Interviewer: The target is a mobilization protein from Bacteroides, possibly just one domain of it: MIVEGVTFNEERVRNMKKRDFINTHKNVFFLDRPPEEREKTLSSIYDDIASSGAARQKKDDCIL

The starting antibody Fv is: VH: QVQLVQSGAEVKKPGASVKVSCKASGFLIKFSLIHWVRQAPGQRLEWMGWILVQVETFIYDAKFQGRVTITRDTSASTAYMELSSLRSEDTAVYYCARLDLDINELEVWGQGTLVTVSS VL: DIVMTQSPDSLAVSLGERATINCKSSQSIMYVQGGKYLLAWYQQKPGQPPKLLIYWASNRASGVPDRFSGSGSGTDFTLTISSLQAEDVAVYYCKQGRLPPTFGGGTKVEIK

Modelled complex:
Amino acid sequence: MIVEGVTFNEERVRNMKKRDFINTHKNVFFLDRPPEEREKTLSSIYDDIASSGAARQKKDDCIL
Amino acid sequence: QVQLVQSGAEVKKPGASVKVSCKASGFLIKFSLIHWVRQAPGQRLEWMGWILVQVETFIYDAKFQGRVTITRDTSASTAYMELSSLRSEDTAVYYCARLDLDINELEVWGQGTLVTVSS
Amino acid sequence: DIVMTQSPDSLAVSLGERATINCKSSQSIMYVQGGKYLLAWYQQKPGQPPKLLIYWASNRASGVPDRFSGSGSGTDFTLTISSLQAEDVAVYYCKQGRLPPTFGGGTKVEIK
Repeated sequence: MIVEGVTFNEERVRNMKKRDFINTHKNVFFLDRPPEEREKTLSSIYDDIASSGAARQKKDDCIL
Repeated sequence: QVQLVQSGAEVKKPGASVKVSCKASGFLIKFSLIHWVRQAPGQRLEWMGWILVQVETFIYDAKFQGRVTITRDTSASTAYMELSSLRSEDTAVYYCARLDLDINELEVWGQGTLVTVSS
Repeated sequence: DIVMTQSPDSLAVSLGERATINCKSSQSIMYVQGGKYLLAWYQQKPGQPPKLLIYWASNRASGVPDRFSGSGSGTDFTLTISSLQAEDVAVYYCKQGRLPPTFGGGTKVEIK
């Protein structure tokens, strides 16, 4: 997943707790905006990656 | 104590690839953000990209997009930078550096790796 | 990309005298929270990697002598060496920390 030039490894992100993902990234990326907005951006990224994993799993189950 | 040790100098022909290693000593590379920066002879420093090692989150500078690959091996405590389709203009000293997260600047630098690209 | 312009390109200063190096960014490099500037100064000697001197425009890095100071705001920044020592002969680079990070062209400081 690529957001504003930053490439995230979706598998590794899915294997993290959401808070750990945010804390690992918030002081490094998106420093052009306030911390609250960085956390919202990172929260949205995490949720999108987590959601795409759940949808992929449901699809695979349906096919079989 | 805390240091980054890079692989030795390399001589390459145009069109080849080079892979530079950057080994951490005195700290765990897993918890590091590693930048790659190069400097052509007599020129300014040029940022290439970075990697947040633990989670493999990365950015490349647009100039190197499609030619650079930054990777890591946490078990070897080592980061890597590979540059493909080399040209004579890629002749430079290549540095790895660790970002200090408290100050957002590059405080620990590798010794540099000279890559020479010549026919 | 943000262009960093340094002046002068070279500077000859007598031992114990003040050296002043200027750096200008093509646009604001302010860190939104806290009003800090993502501006750093590096010293580089021949055959060595850069050494961090100043971060956030005015904060000295650990182990950096008091004679090094950084100042400035907006787009105009200055590195000052208050009393030049022989070991200060080097090339000095400014760097901005927005994405992509970019460096100035460097200022070579020599003993007069």

Designer: All structures and outcomes here are computed rather than measured, with each binding change reflecting how a structure prediction model rates that variant's interface.

Interviewer: Numbering sequentially along each chain, the first round pairs heavy-chain F58->E with light-chain R98->Y. What happens?

Designer: The pair comes out far behind in the prediction. In the parent, heavy-chain F58 in CDR-H2 lies against target T7 and shares a backbone hydrogen bond with it, while light-chain R98 in CDR-L3 touches target D32. The variant has no reliable placement, so neither edit can be singled out.

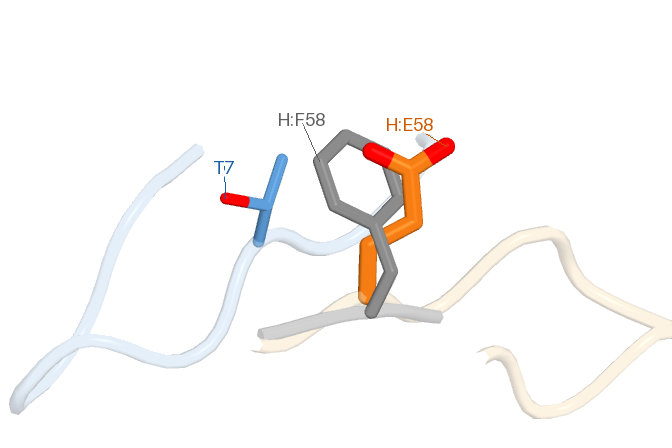
Heavy-chain F58->E near target T7, with the old side chain in gray, the new one in orange and target residues in blue. Each close-up shows one of several predicted models, with close polar atoms joined by dashes; the description keeps to bonds found in a majority of the models.

Interviewer: What about heavy-chain V55->I?

Designer: It falls behind the parent. Both side chains rest against target M16 and H25, so the contacts don't explain the loss. Isoleucine's extra carbon may fit less comfortably there.

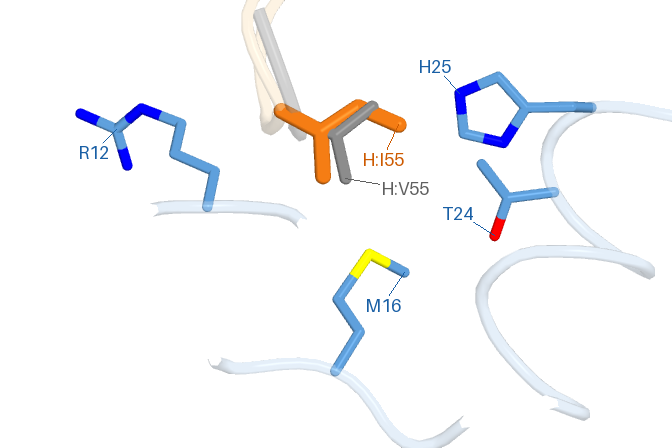
Heavy-chain V55->I with target R12, M16, T24 and H25.

Interviewer: And heavy-chain L52->W, in the same loop?

Designer: The prediction puts it far behind. Leucine sits against T24 and H25 on a target helix, and with tryptophan the model cannot settle on a complex. The large, rigid ring probably needs more room than is available.

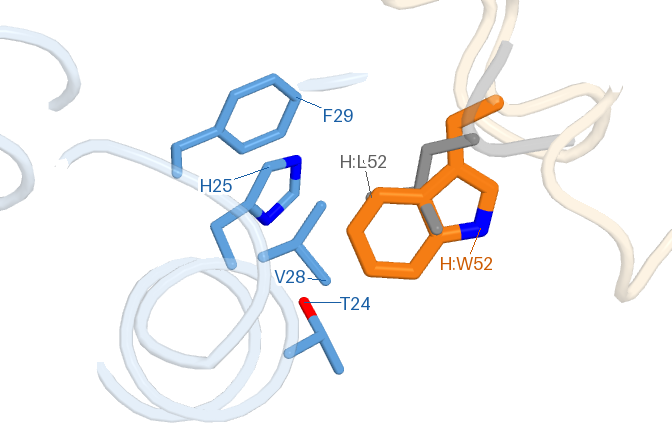
Heavy-chain L52->W with target T24, H25, V28 and F29.

Interviewer: How does heavy-chain T57->S do together with light-chain Y31->P?

Designer: That variant comes out behind. Heavy-chain T57 nestles among target F8, H25 and F29 and hydrogen-bonds to H25. Serine, a methyl group smaller, keeps that bond and the F29 contact but loses the rest of the packing.

In CDR-L1, proline gives up the tyrosine's contact with target L31 and R38, including a hydrogen bond to R38. Neighboring light-chain V32 also lets go of target R33 and P34. Either edit could be responsible.

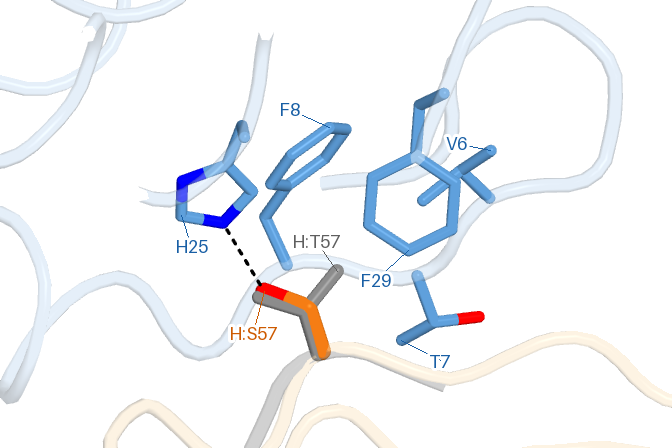
Heavy-chain T57->S with target V6, T7, F8, H25 and F29.

Interviewer: Next come light-chain Y31->D and Q33->E.

Designer: Together they come out ahead in the prediction, and this variant becomes the parent. Aspartate has no lasting contact where tyrosine reached target L31 and R38, and glutamate leans on target P35 as glutamine did, so direct contacts don't account for the gain. Added negative charge may suit a target stretch carrying R33 and R38, though neither edit is tested alone.

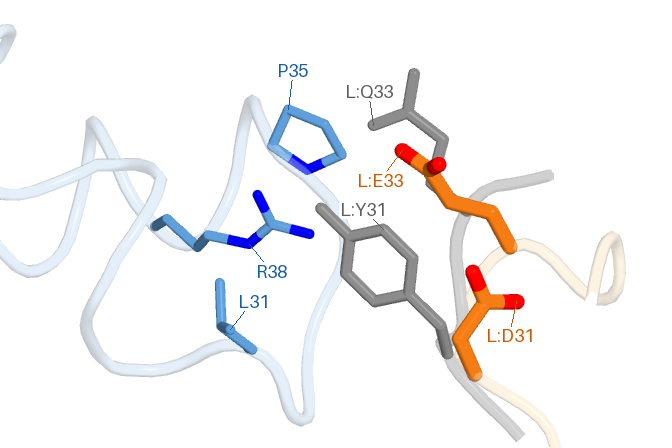
Light-chain Q33->E and Y31->D with target L31, P35 and R38.

Interviewer: On that parent, what does heavy-chain T57->Y do?

Designer: It lands far behind. Threonine fits among target F8, H25 and F29, whereas the tyrosine variant yields no trustworthy arrangement. Tyrosine has a hydroxyl too, but at the end of a ring that is probably too long for this space.

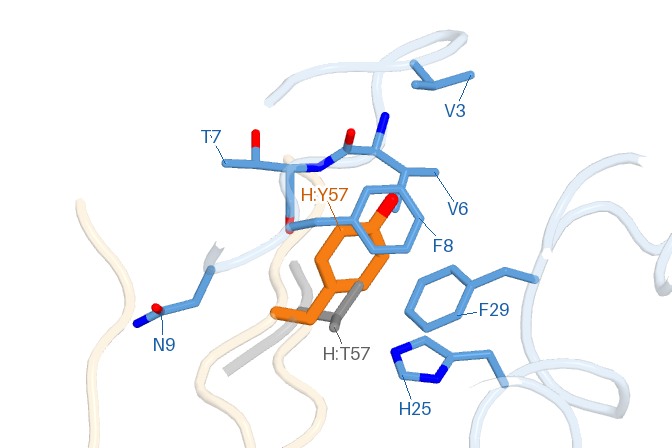
Heavy-chain T57->Y laid onto the parent's pose, with target V3, V6, T7, F8, N9, H25 and F29.

Interviewer: How about heavy-chain L33->W, in CDR-H1?

Designer: This one also trails by a wide margin in the prediction. Leucine touches V28 in a target loop, and with tryptophan the placement becomes uncertain. I would infer that the extra bulk obstructs the target's approach.

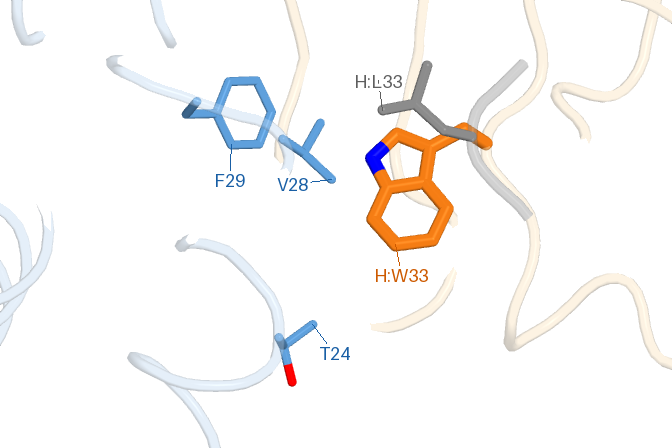
Heavy-chain L33->W with target T24, V28 and F29.

Interviewer: Where does heavy-chain E56->Y end up?

Designer: Far behind the parent. Glutamate hydrogen-bonds to target N9, and in the starting model it also forms a salt bridge with target R12. Tyrosine only grazes T7, N9 and R12. Heavy-chain Q54 picks up a backbone hydrogen bond to R12, but that apparently cannot make up for the missing carboxylate.

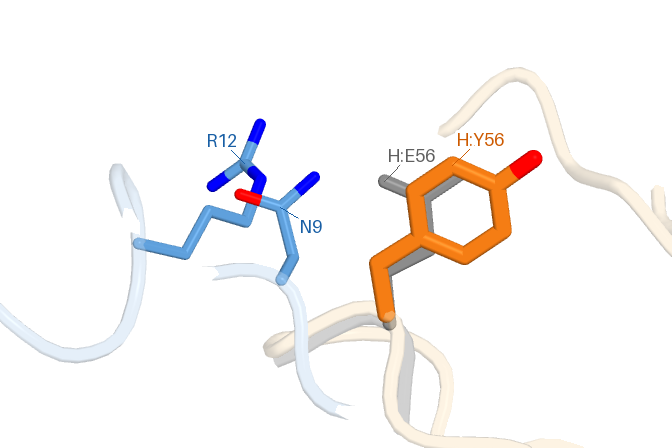
Heavy-chain E56->Y with target N9 and R12.

Interviewer: Heavy-chain V55->I returns, now alongside the acidic light-chain residues. What is the result?

Designer: Again it comes out behind, and again it touches target M16 and H25 just as valine does. The contacts offer no reason, but the preference for valine holds in both backgrounds.

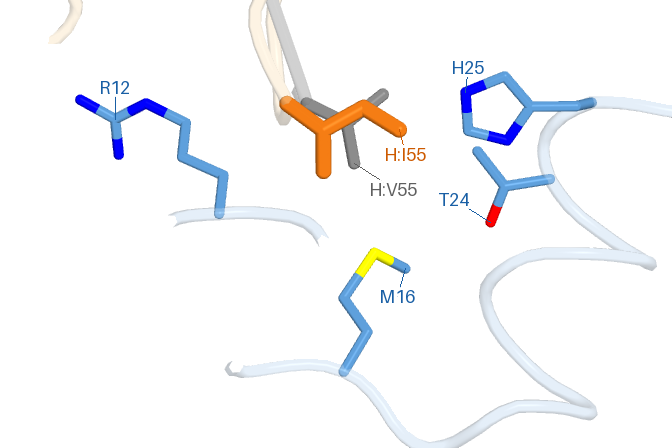
Heavy-chain V55->I with target R12, M16, T24 and H25.

Interviewer: And heavy-chain E56->I?

Designer: The prediction places it far behind. No dependable complex emerges, and isoleucine's side chain cannot make glutamate's hydrogen bond to target N9. Taken with the tyrosine result, this suggests that the patch around target N9 and R12 favors an acidic partner over hydrophobic surface.

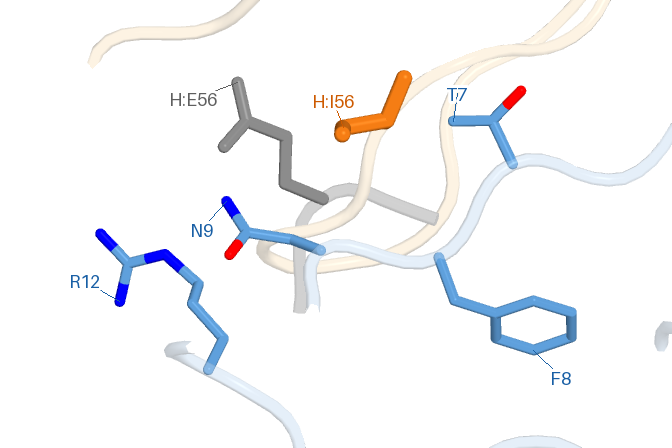
Heavy-chain E56->I laid onto the parent's pose, with target T7, F8, N9 and R12.

Interviewer: What if heavy-chain V55->I is combined with heavy-chain T57->H?

Designer: The combination drops far behind. The parent's contacts, V55 with target M16 and H25 and T57 with target F8, H25 and F29, give way to an uncertain placement. V55->I alone costs less and keeps its contacts, so histidine probably adds to the damage, perhaps by crowding the target's rings.

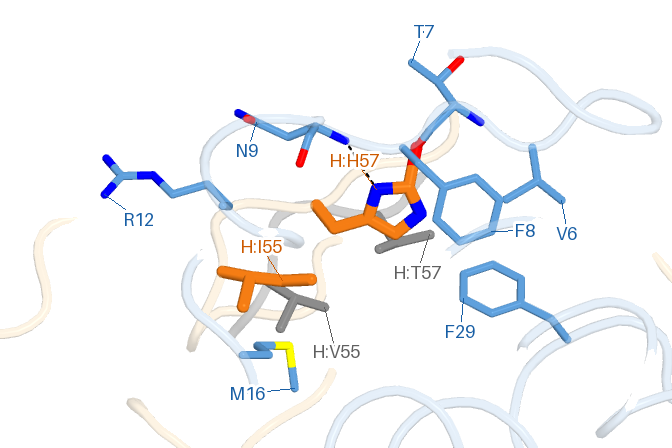
Heavy-chain T57->H and V55->I with target V6, T7, F8, N9, R12, M16 and F29.

Interviewer: The next round has heavy-chain F58->W and light-chain E33->I.

Designer: They come out far behind in the prediction. Tryptophan keeps both the backbone hydrogen bond and the packing with target T7. Isoleucine reaches target P34 as well as P35, and heavy-chain I59 gains contact with target F29. None of that explains the decline. The lost negative charge or the bigger ring might, but the two aren't separated.

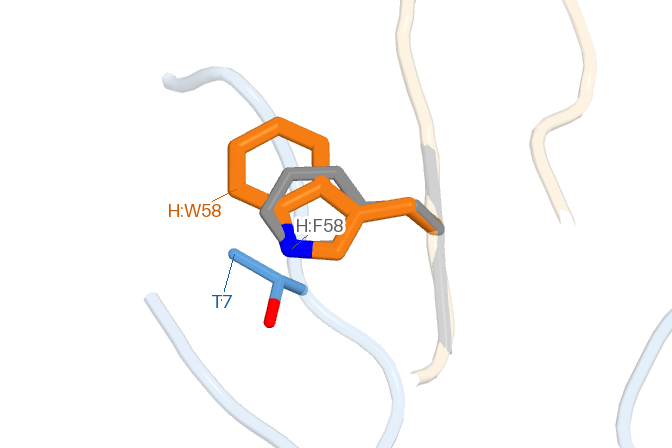
Heavy-chain F58->W with target T7.

Interviewer: What does heavy-chain K30->A bring?

Designer: It moves ahead in the prediction and is carried forward as the parent. Neither lysine nor alanine at this CDR-H1 position stays in touch with the target, so the effect seems indirect. Removing a positive charge could ease repulsion from the target's basic residues, or alanine could change how the loop sits.

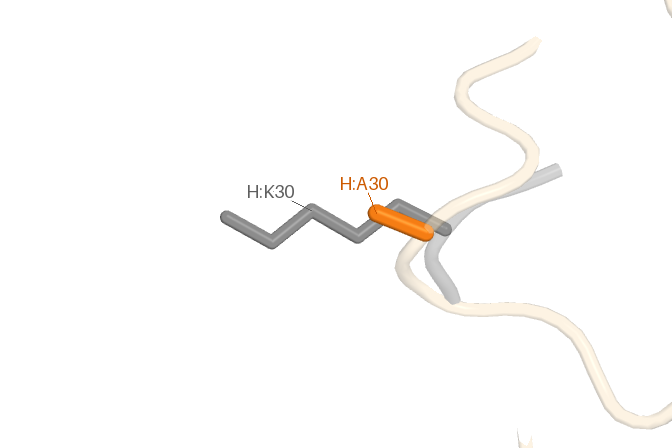
Heavy-chain K30->A, with no target residue close enough to be drawn.

Interviewer: How does heavy-chain T57->I fare?

Designer: It finishes far behind, with no convincing placement on the target. Isoleucine branches like threonine, but it is larger and lacks the hydroxyl for bonding to target H25. Every replacement tried here is consistent with a tight site among target F8, H25 and F29 that suits threonine's size and polarity.

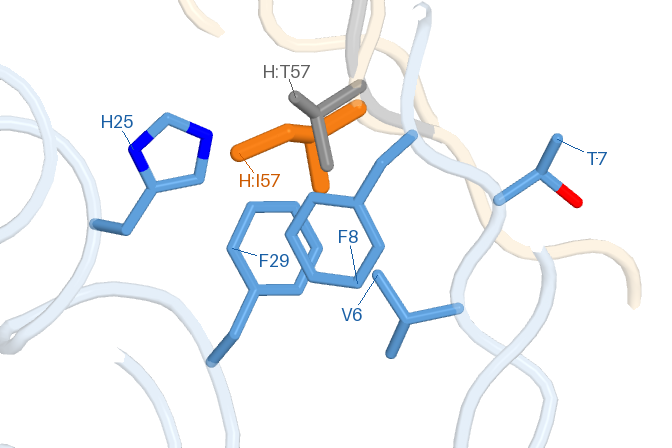
Heavy-chain T57->I laid onto the parent's pose, with target V6, T7, F8, H25 and F29.

Interviewer: And heavy-chain L33->G?

Designer: Glycine comes out ahead in the prediction, giving a new parent. It surrenders leucine's contact with target V28. Meanwhile heavy-chain V55 gains target T24 and heavy-chain L52 loses target H25, which suggests a small shift in seating. Since tryptophan here falls far behind, clearing space may let the target settle better against CDR-H2.

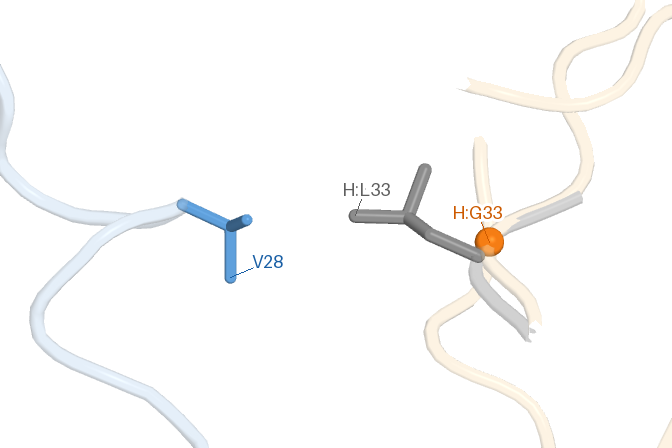
Heavy-chain L33->G with target V28.

Interviewer: Which design is best overall?

Designer: That last parent, which carries heavy-chain K30->A and L33->G with light-chain Y31->D and Q33->E. It comes out far ahead of the start in the prediction, and its interface is modelled with confidence.

Its sequence is: VH: QVQLVQSGAEVKKPGASVKVSCKASGFLIAFSGIHWVRQAPGQRLEWMGWILVQVETFIYDAKFQGRVTITRDTSASTAYMELSSLRSEDTAVYYCARLDLDINELEVWGQGTLVTVSS VL: DIVMTQSPDSLAVSLGERATINCKSSQSIMDVEGGKYLLAWYQQKPGQPPKLLIYWASNRASGVPDRFSGSGSGTDFTLTISSLQAEDVAVYYCKQGRLPPTFGGGTKVEIK

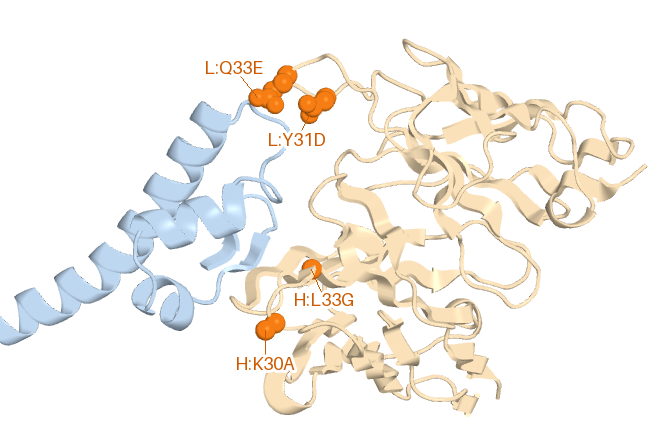
The whole final complex, with the target in pale blue, the binder in pale orange and the side chains that differ from the start as orange spheres.

Interviewer: So what does this target want from a binder?

Designer: The predictions favor an interface carried by CDR-H2. Heavy-chain W50, L52 and V55 supply hydrophobic contact: W50 with target V28 and F29, L52 with T24 and F29, and V55 with M16, T24 and H25. Heavy-chain F58 pairs its backbone with the target strand at T7, and heavy-chain I59 lies against target G5 and V6. The polar anchors are an acid at heavy-chain 56, facing target N9 and R12, and a compact threonine at heavy-chain 57, hydrogen-bonded to target H25.

Around that core, the predictions favor small residues at heavy-chain 30 and 33, and acids at light-chain 31 and 33, taken as a pair. Light-chain V32 and E33 cover the target from D32 to P35.

They disfavor extra bulk at heavy-chain 33, 52, 55 and 57, and loss of the acid at heavy-chain 56. Added contact is no guarantee of better predicted binding here, since each edit that is kept either preserves its own contact, gives it up or has none to begin with.